Engineer: What is the target, and where does the binder sit?

Analyst: It is a DUF2336 domain-containing protein from Alteribacter, possibly just one domain of it. The site is a mostly helical surface where charged side chains surround small hydrophobic patches. All the structures and binding outcomes here are computed, and none has been checked by experiment.

Engineer: The target sequence is: MGTDSVRGELSVTVEKLTKSADITREFLNSVTLQMLVDECGDDVRRSELSLVLDQLRRLLVYSDEAIEACKMLLTRKTLNAEHARKRMAWVYHHCVEEFFQPRFDTWYEDSRAAYSGIRAVTFRTAVPSRLKTMMALCEEPVQQLREELEYYGDFRAHSR

The starting design, an 81-residue minibinder, is: MKIIKLSRFTLDVHDEDRDPGAEFRARLREAKREAAEEGLGVIASVADDEDNLNVVIAAIAPAERDEDELEEAWEILEELA

This is the structural model for those sequences.
């Protein structure tokens, strides 16, 4: 019984992160930094756009790891709820919180649109329209995951 | 549960000529293919250190339905990554 909600969390994690990761992966495979610089023209600093791409690459690897870990847990006959919840807290921190509040500060969540899942992510540098579109497509599934995993958002406040 | 084989490597997120996500997935697929030949499971852990992503992938002896041993193995990998 204590494992039913955690299996739901694992399943939603796989679904939402797969969708977000596929969008990100397709984008990264379709562009080069130079193409994106050319699309922005003189308004973009190459080094700042490069840091945005670096952050997307980090998120993609974290997402792939989270998906693999969740899939492994979902295939097991028995599931230790406490250990699975530890994995879910990791997912929240590295895939959800890091998506909306990246520690390298490449973008931020606009407080006026926060928690809407609708173009709340605002880049700190000029970026081409297709990058904005890609992020907006990722926001919906990641916001839905944030809502599913909201319980884990308070772990820092209680870790004293 | 026993960790049978470890692979440690870094992924470079700063090199535009590399695709660290593809590298991670390729390494994981290869580890799974090799482990399957020996009836082993595979786990991974990823951590960053400001410049790179540090990855550990391990083949583990199949623990018969023992989630506690699986979590212990993951904790070991997290310390190594």
């Amino acid at each position: 019984m204590g494992t039913d909600s955690v299996r739901g969390e694992l399943s939603v994690t796989v679904e939402k992160l797969t969708k977000s990761a596929d969008i990100t992966r397709e984008f990264l495979n379709s562009v080069t930094l130079q193409m994106l610089v050319d699309e922005c023209g003189d308004d973009v600093r190459r080094s700042e756009l490069s840091l945005v791409l670096d952050q997307l690459r980090r998120l993609l690897v974290y997402s792939d790891e989270a998906i693999e870990a969740c899939k492994m847990l979902l295939t097991r006959k028995t599931l230790n709820a406490e250990h699975a919840r530890k994995r879910m807290a990791w997912v929240y921190h590295h895939c959800v919180e890091e998506f909306f509040q990246p520690r390298f500060d490449t973008w931020y969540e606009d407080s006026r649109a926060a928690y809407s899942g609708i173009r709340a992510v605002t880049f700190r540098t000029a970026v081409p329209s297709r990058l904005k579109t890609m992020m907006a497509l990722c926001e919906e599934p990641v916001q839905q995951l944030r809502e599913e995993l909201e319980y884990y958002g308070d772990f820092r406040a209680h870790s004293r | 549960m026993k960790i049978i084989k470890l692979s440690r490597f870094t992924l470079d997120v700063h090199d535009e000529d590399r695709d660290p996500g593809a590298e991670f997935r390729a390494r994981l697929r290869e580890a799974k293919r090799e482990a399957a030949e020996e009836g082993l499971g595979v786990i991974a852990s990823v951590a960053d250190d400001e410049d790179n992503l540090n990855v550990v992938i391990a083949a583990i002896a199949p623990a018969e339905r023992d989630e506690d041993e699986l979590e212990e193995a993951w904790e070991i990998l997290e310390e190594l990554a």

Every edit is to the binder, and the start is our initial running best. One candidate changes Val46 to Asn and Glu71 to Trp. Val46, on the second strand, rests against target Val61 and Glu65. Glu71, on the second helix, forms salt bridges with target Lys86 and Arg87. Is binding preserved?

Analyst: No, predicted binding is greatly reduced, and the binder cannot be placed reliably. Losing a hydrophobic contact or a charge pairing could each be responsible.

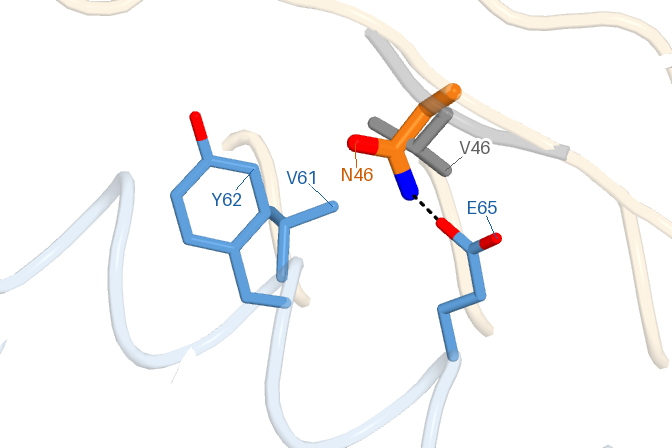
Val46 to Asn beside target Val61, Tyr62 and Glu65, with the old side chain gray, the new one orange and target residues blue. Each close-up shows one of several predicted models, with close polar atoms joined by dashes; the text counts only contacts that most of the models share.

Engineer: Trp74 lies against target Ala69, Met72, Leu73 and Arg87, and Glu78 pairs with that arginine. Trp74 to Val with Glu78 to Asn would impair recognition. True?

Analyst: True, the predicted impairment is severe, leaving no dependable pose. Valine probably cannot cover the patch as the broad ring does, and asparagine has no charge to offer.

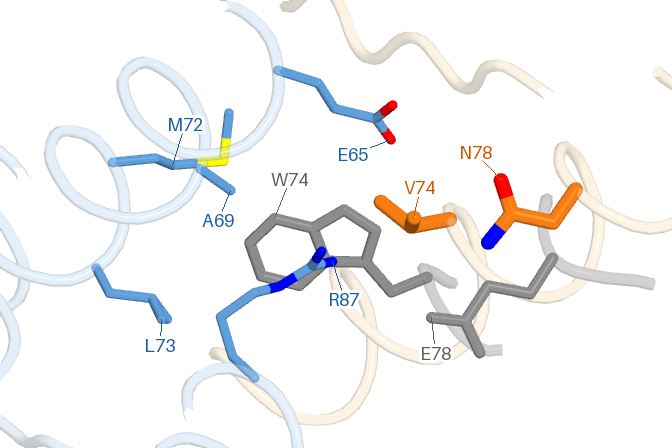
Trp74 to Val and Glu78 to Asn near target Ala69, Met72, Leu73 and Arg87.

Engineer: Asp48, on the second strand, hydrogen-bonds to target Tyr62 and pairs with target Arg103. Might Asp48 to Tyr bind more poorly?

Analyst: Yes, much poorer binding is expected, with no clear docking position. This edit stands alone, which suggests that the arginine-flanked spot suits a small acid far better than a bulky neutral ring.

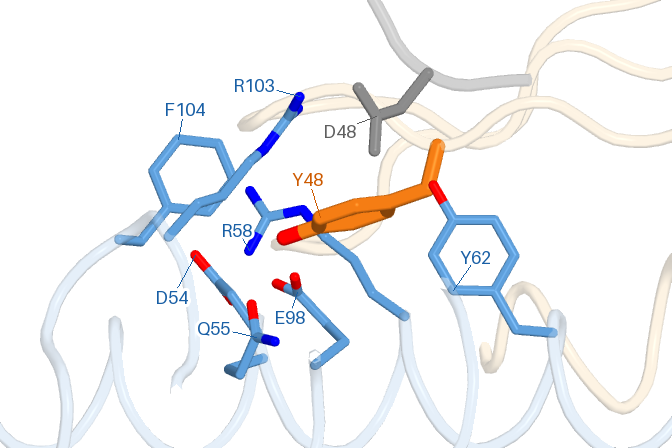
Asp48 to Tyr, overlaid on the earlier pose, near target Arg58, Tyr62 and Arg103.

Engineer: Loop residue Val13 touches target Arg57 and Arg58, with a backbone hydrogen bond to Arg57. Does Val13 to Ala, together with Glu71 to Tyr at the Lys86 and Arg87 salt bridges, damage binding?

Analyst: It does; predicted binding suffers. Ala13 keeps the backbone bond and the Arg58 contact. Tyr71 touches target Leu73, His83 and Ala84 and bonds to the Ala84 backbone, but both salt bridges go, as does binder Glu75's bridge to Lys86. The lost charge pairs are a plausible cause.

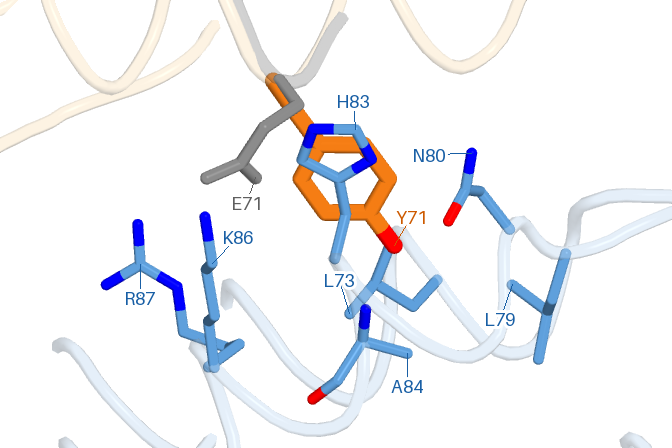
Glu71 to Tyr among target Leu73, His83, Ala84, Lys86 and Arg87.

Engineer: Binder Arg25, on the first helix, pairs with target Asp64 while lying near the target's own Arg25. Is Arg25 to His, with Val13 to Asp beside target Arg57 and Arg58, an improvement?

Analyst: No, it is predicted to be a large step backward, and the pose is uncertain. An acid beside arginines looks attractive, but may disturb the loop, while the shorter, mostly neutral histidine probably gives up the Asp64 bridge.

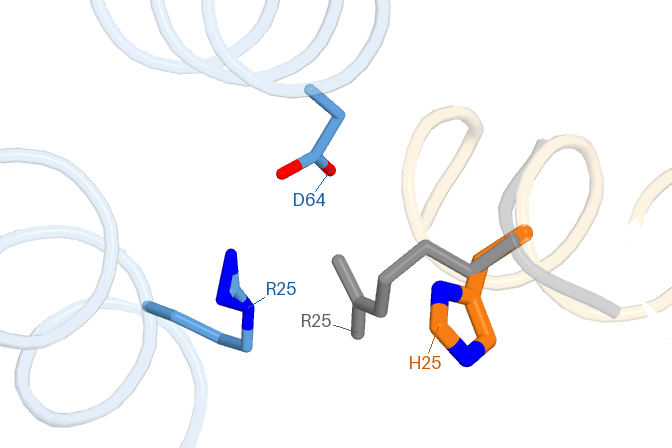
Arg25 to His, overlaid on the earlier pose, near target Arg25 and Asp64.

Engineer: Glu67 touches target Leu79 and Asn80. Would Glu67 to Met, plus Trp74 to Ala over the Ala69 and Leu73 patch, gain or lose affinity?

Analyst: It is likely to lose affinity. Met67 finds target Leu73 and Arg76, but Ala74 makes no lasting contact, and binder Glu78 loses its bridge to target Arg87. The methionine apparently cannot make up for the missing ring.

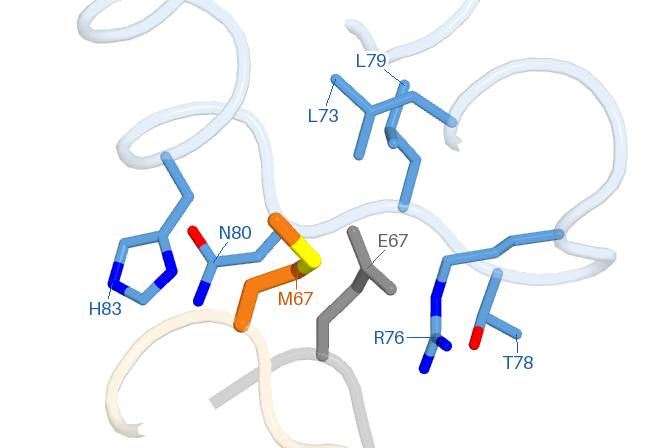
Glu67 to Met near target Leu73, Arg76, Leu79 and Asn80.

Engineer: Asp48 pairs with target Arg103, and Glu75 with target Lys86. Does binding survive Asp48 to Leu with Glu75 to Arg?

Analyst: No, it drops sharply in the prediction, and no convincing complex forms. Both acids are gone, and Arg75 would probably face a like charge.

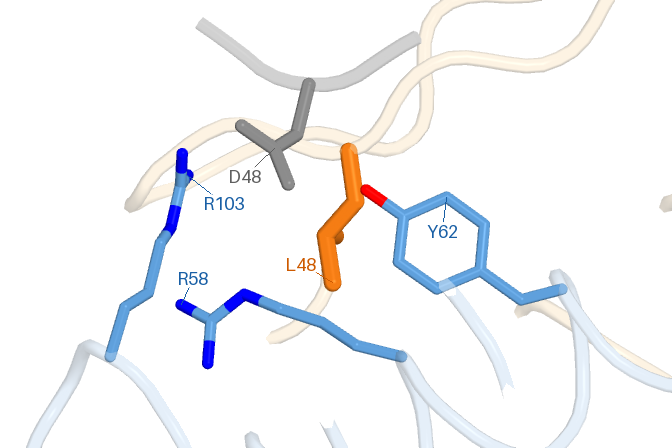
Asp48 to Leu, overlaid on the earlier pose, near target Arg58, Tyr62 and Arg103.

Engineer: Take Arg25 to Lys, at the bridge to target Asp64, and Glu75 to Ser, at the bridge to target Lys86. Is it true that recognition would be impaired?

Analyst: True, according to the prediction. Lys25 still touches Asp64 but loses the salt bridge and stays near the target's Arg25, while Ser75 holds no steady contact. Small gains in the binder's loop apparently do not offset the lost bridges.

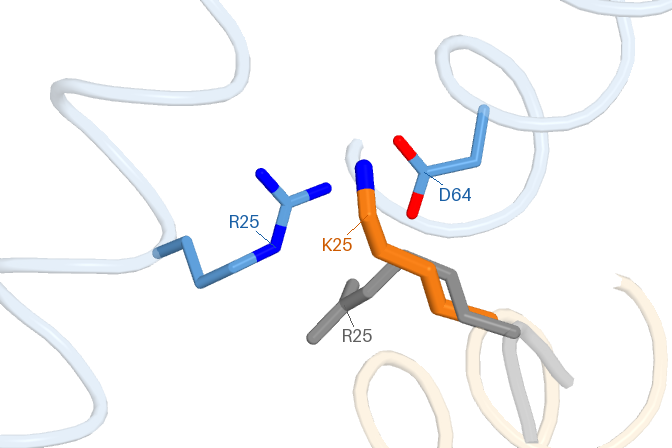
Arg25 to Lys beside target Arg25 and Asp64.

Engineer: Loop residue Glu16 only grazes target Leu33 and Arg57, and Leu70 rests on target Met72. Might Glu16 to Leu with Leu70 to Glu bind more poorly?

Analyst: Yes, poorer binding is expected. Leu16 settles against target Leu33, Leu53 and Arg57, and Glu70 pairs with target Arg76. However, the Met72 contact goes, binder Asp68 leaves target His83, and Glu71 loses target Arg87. The new contacts may come at the cost of how the second helix sits.

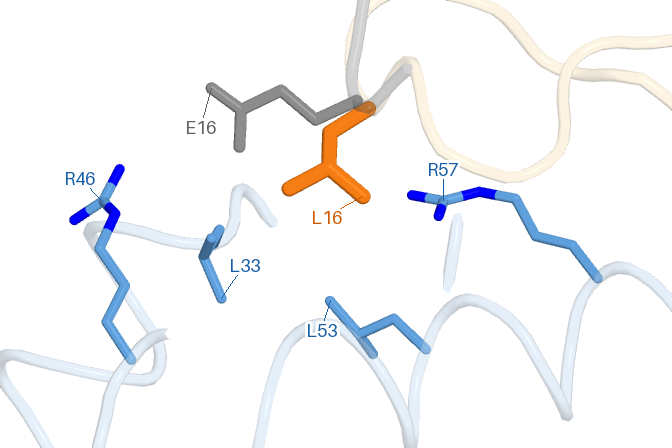
Glu16 to Leu near target Leu33, Arg46, Leu53 and Arg57.

Engineer: Val13 touches target Arg57 and Arg58. Does Val13 to Pro alone damage binding?

Analyst: It doesn't; predicted binding improves, and this becomes the running best. Pro13 keeps the backbone bond to Arg57 and the Arg58 contact. Binder Glu16 now rests on target Leu33 and Glu50 on target Phe104, though binder Leu53 leaves Arg58. Alanine made the same direct contacts, so proline's contribution may be to stiffen the loop in a useful shape.

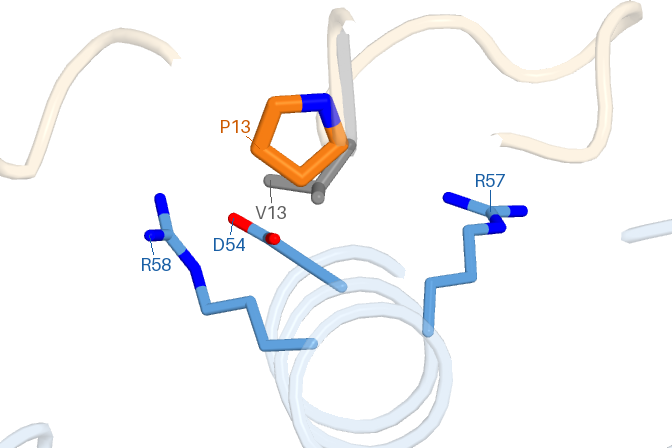
Val13 to Pro beside target Asp54, Arg57 and Arg58.

Engineer: With Pro13 in place, binder Leu53 touches target Val61, and Trp74 covers target Ala69, Leu73 and Arg87. Is Leu53 to Val with Trp74 to Arg an improvement?

Analyst: No, the prediction is far worse and gives no trustworthy pose. Arginine would bring positive charge to a hydrophobic patch beside Arg87, and valine may fall short of Val61.

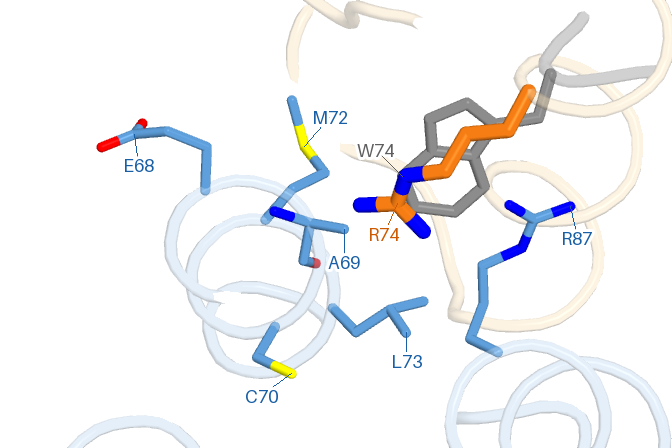
Trp74 to Arg, overlaid on the earlier pose, near target Ala69, Met72, Leu73 and Arg87.

Engineer: Asp15 brushes target Arg57, and Pro20, on the first helix, sits against target Arg57 and Val61. Would Asp15 to Ala with Pro20 to Gly gain or lose affinity?

Analyst: A large loss is expected, with no settled position for the binder. Glycine removes a contact surface and may loosen the helix, though losing the acid could matter too.

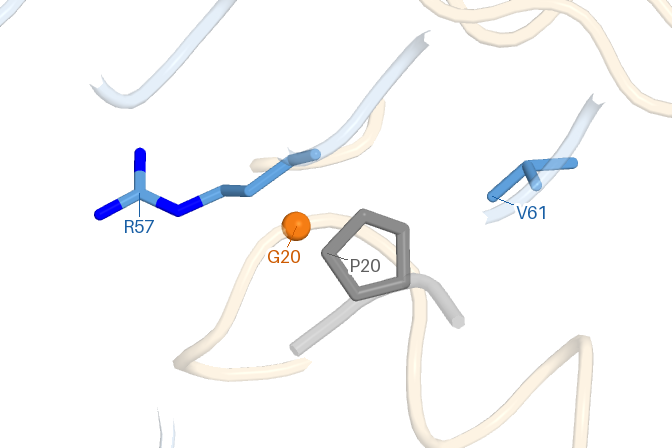
Pro20 to Gly, overlaid on the earlier pose, near target Arg57 and Val61.

Engineer: Phe24 lies on target Asp64 and Glu65. Loop residue Glu50 touches target Phe104 and bonds through its backbone to target Arg58. Is binding preserved with Phe24 to Tyr and Glu50 to Asp?

Analyst: Preserved and improved in the prediction, so both edits join the running best. Tyr24 adds a contact with target Val61. Asp50 keeps the old contacts and gains a salt bridge to target Arg103. Binder Asp51 and Leu53 engage Arg58, although Pro20 leaves Val61 and Leu70 leaves target Met72. The shorter acid may fit the arginine cluster better, but either edit could be driving the gain.

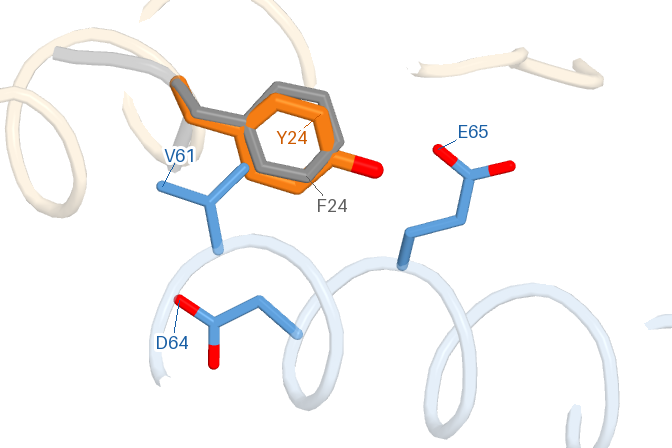
Phe24 to Tyr beside target Val61, Asp64 and Glu65.

Engineer: Ala44 hardly reaches target Glu65, and Trp74 still covers its patch. Ala44 to Gly with Trp74 to Phe would impair recognition. True?

Analyst: True, a heavy impairment is predicted, and the pose is unreliable. A smaller aromatic ring may not be enough, or glycine may destabilize the second strand.

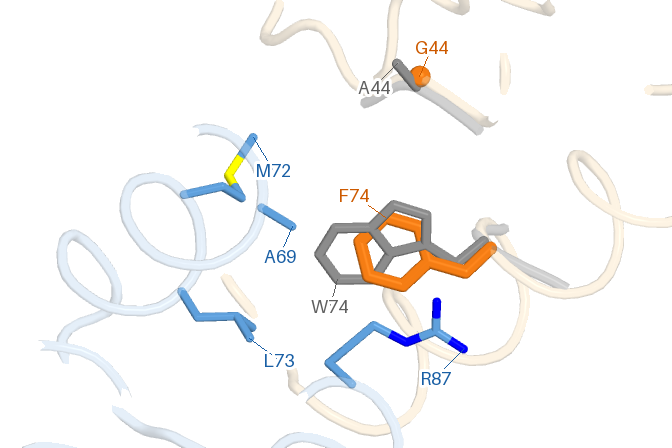
Trp74 to Phe and Ala44 to Gly, overlaid on the earlier pose, with target Ala69, Met72, Leu73 and Arg87.

Engineer: Gly41 has no regular partner on the target, and loop residue Arg65 just skims target Arg76. Might Gly41 to Asp with Arg65 to Tyr bind more poorly?

Analyst: No, it should bind better, and both edits enter the running best. Asp41 touches target Met72, and Tyr65 lies against Arg76 and hydrogen-bonds to it. Binder Glu67 also pairs with Arg76, while Asp68 loses a hydrogen bond to target His83. Removing a positive charge near Arg76 plausibly helps, though the two edits cannot be separated.

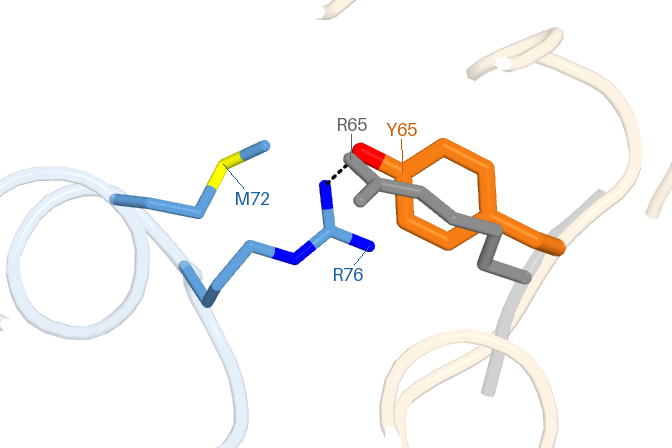
Arg65 to Tyr near target Met72 and Arg76.

Engineer: Asp48 now pairs with target Arg58 and Arg103 and bonds to target Tyr62, while binder Arg25 still pairs with target Asp64. Does Arg25 to Leu with Asp48 to Met damage binding?

Analyst: It does; predicted binding suffers badly. Leu25 merely touches Asp64, and Met48 rests on target Arg103 and Phe104. Binder Asp50 also loses its backbone bond to Arg58. Nonpolar contact seems a poor substitute for these salt bridges, even with the like charge at position 25 removed.

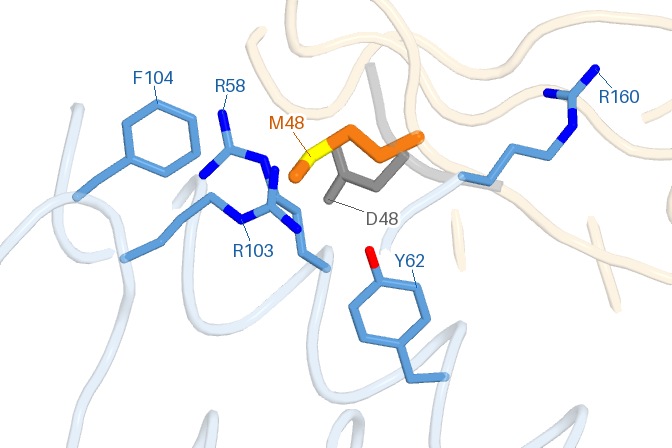
Asp48 to Met near target Arg58, Tyr62, Arg103 and Phe104.

Engineer: Which design is best overall?

Analyst: The one carrying Val13 to Pro, Phe24 to Tyr, Gly41 to Asp, Glu50 to Asp and Arg65 to Tyr. Its interface is confidently modelled, and it is predicted to bind far better than the start.

Its sequence is: MKIIKLSRFTLDPHDEDRDPGAEYRARLREAKREAAEEGLDVIASVADDDDNLNVVIAAIAPAEYDEDELEEAWEILEELA

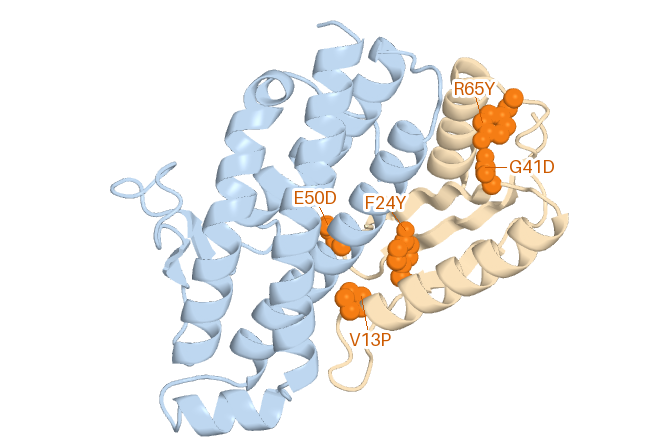
The whole final complex, with the target pale blue, the binder pale orange and the side chains that differ from the start as orange spheres.

Engineer: So what does this target want from a binder?

Analyst: The predictions favor acids facing its basic clusters: Asp48 and Asp50 at target Arg58 and Arg103, Glu67 at target Arg76, and Glu71, Glu75 and Glu78 at target Lys86 and Arg87. Binder Arg25 supplies the opposite pairing with target Asp64.

Between these, they favor Trp74 across target Ala69, Met72 and Leu73, and Tyr24, Val46 and Leu53 around target Val61. Proline suits the loop at position 13, and tyrosine at 65 is a plausible partner for target Arg76.

They disfavor trading salt bridges for hydrophobic bulk, especially at position 48, as well as replacing Trp74 or introducing glycine into a helix or strand. Only the Pro13 gain and the Tyr48 loss come from lone edits, so the other preferences are inferred from paired edits and modelled contacts.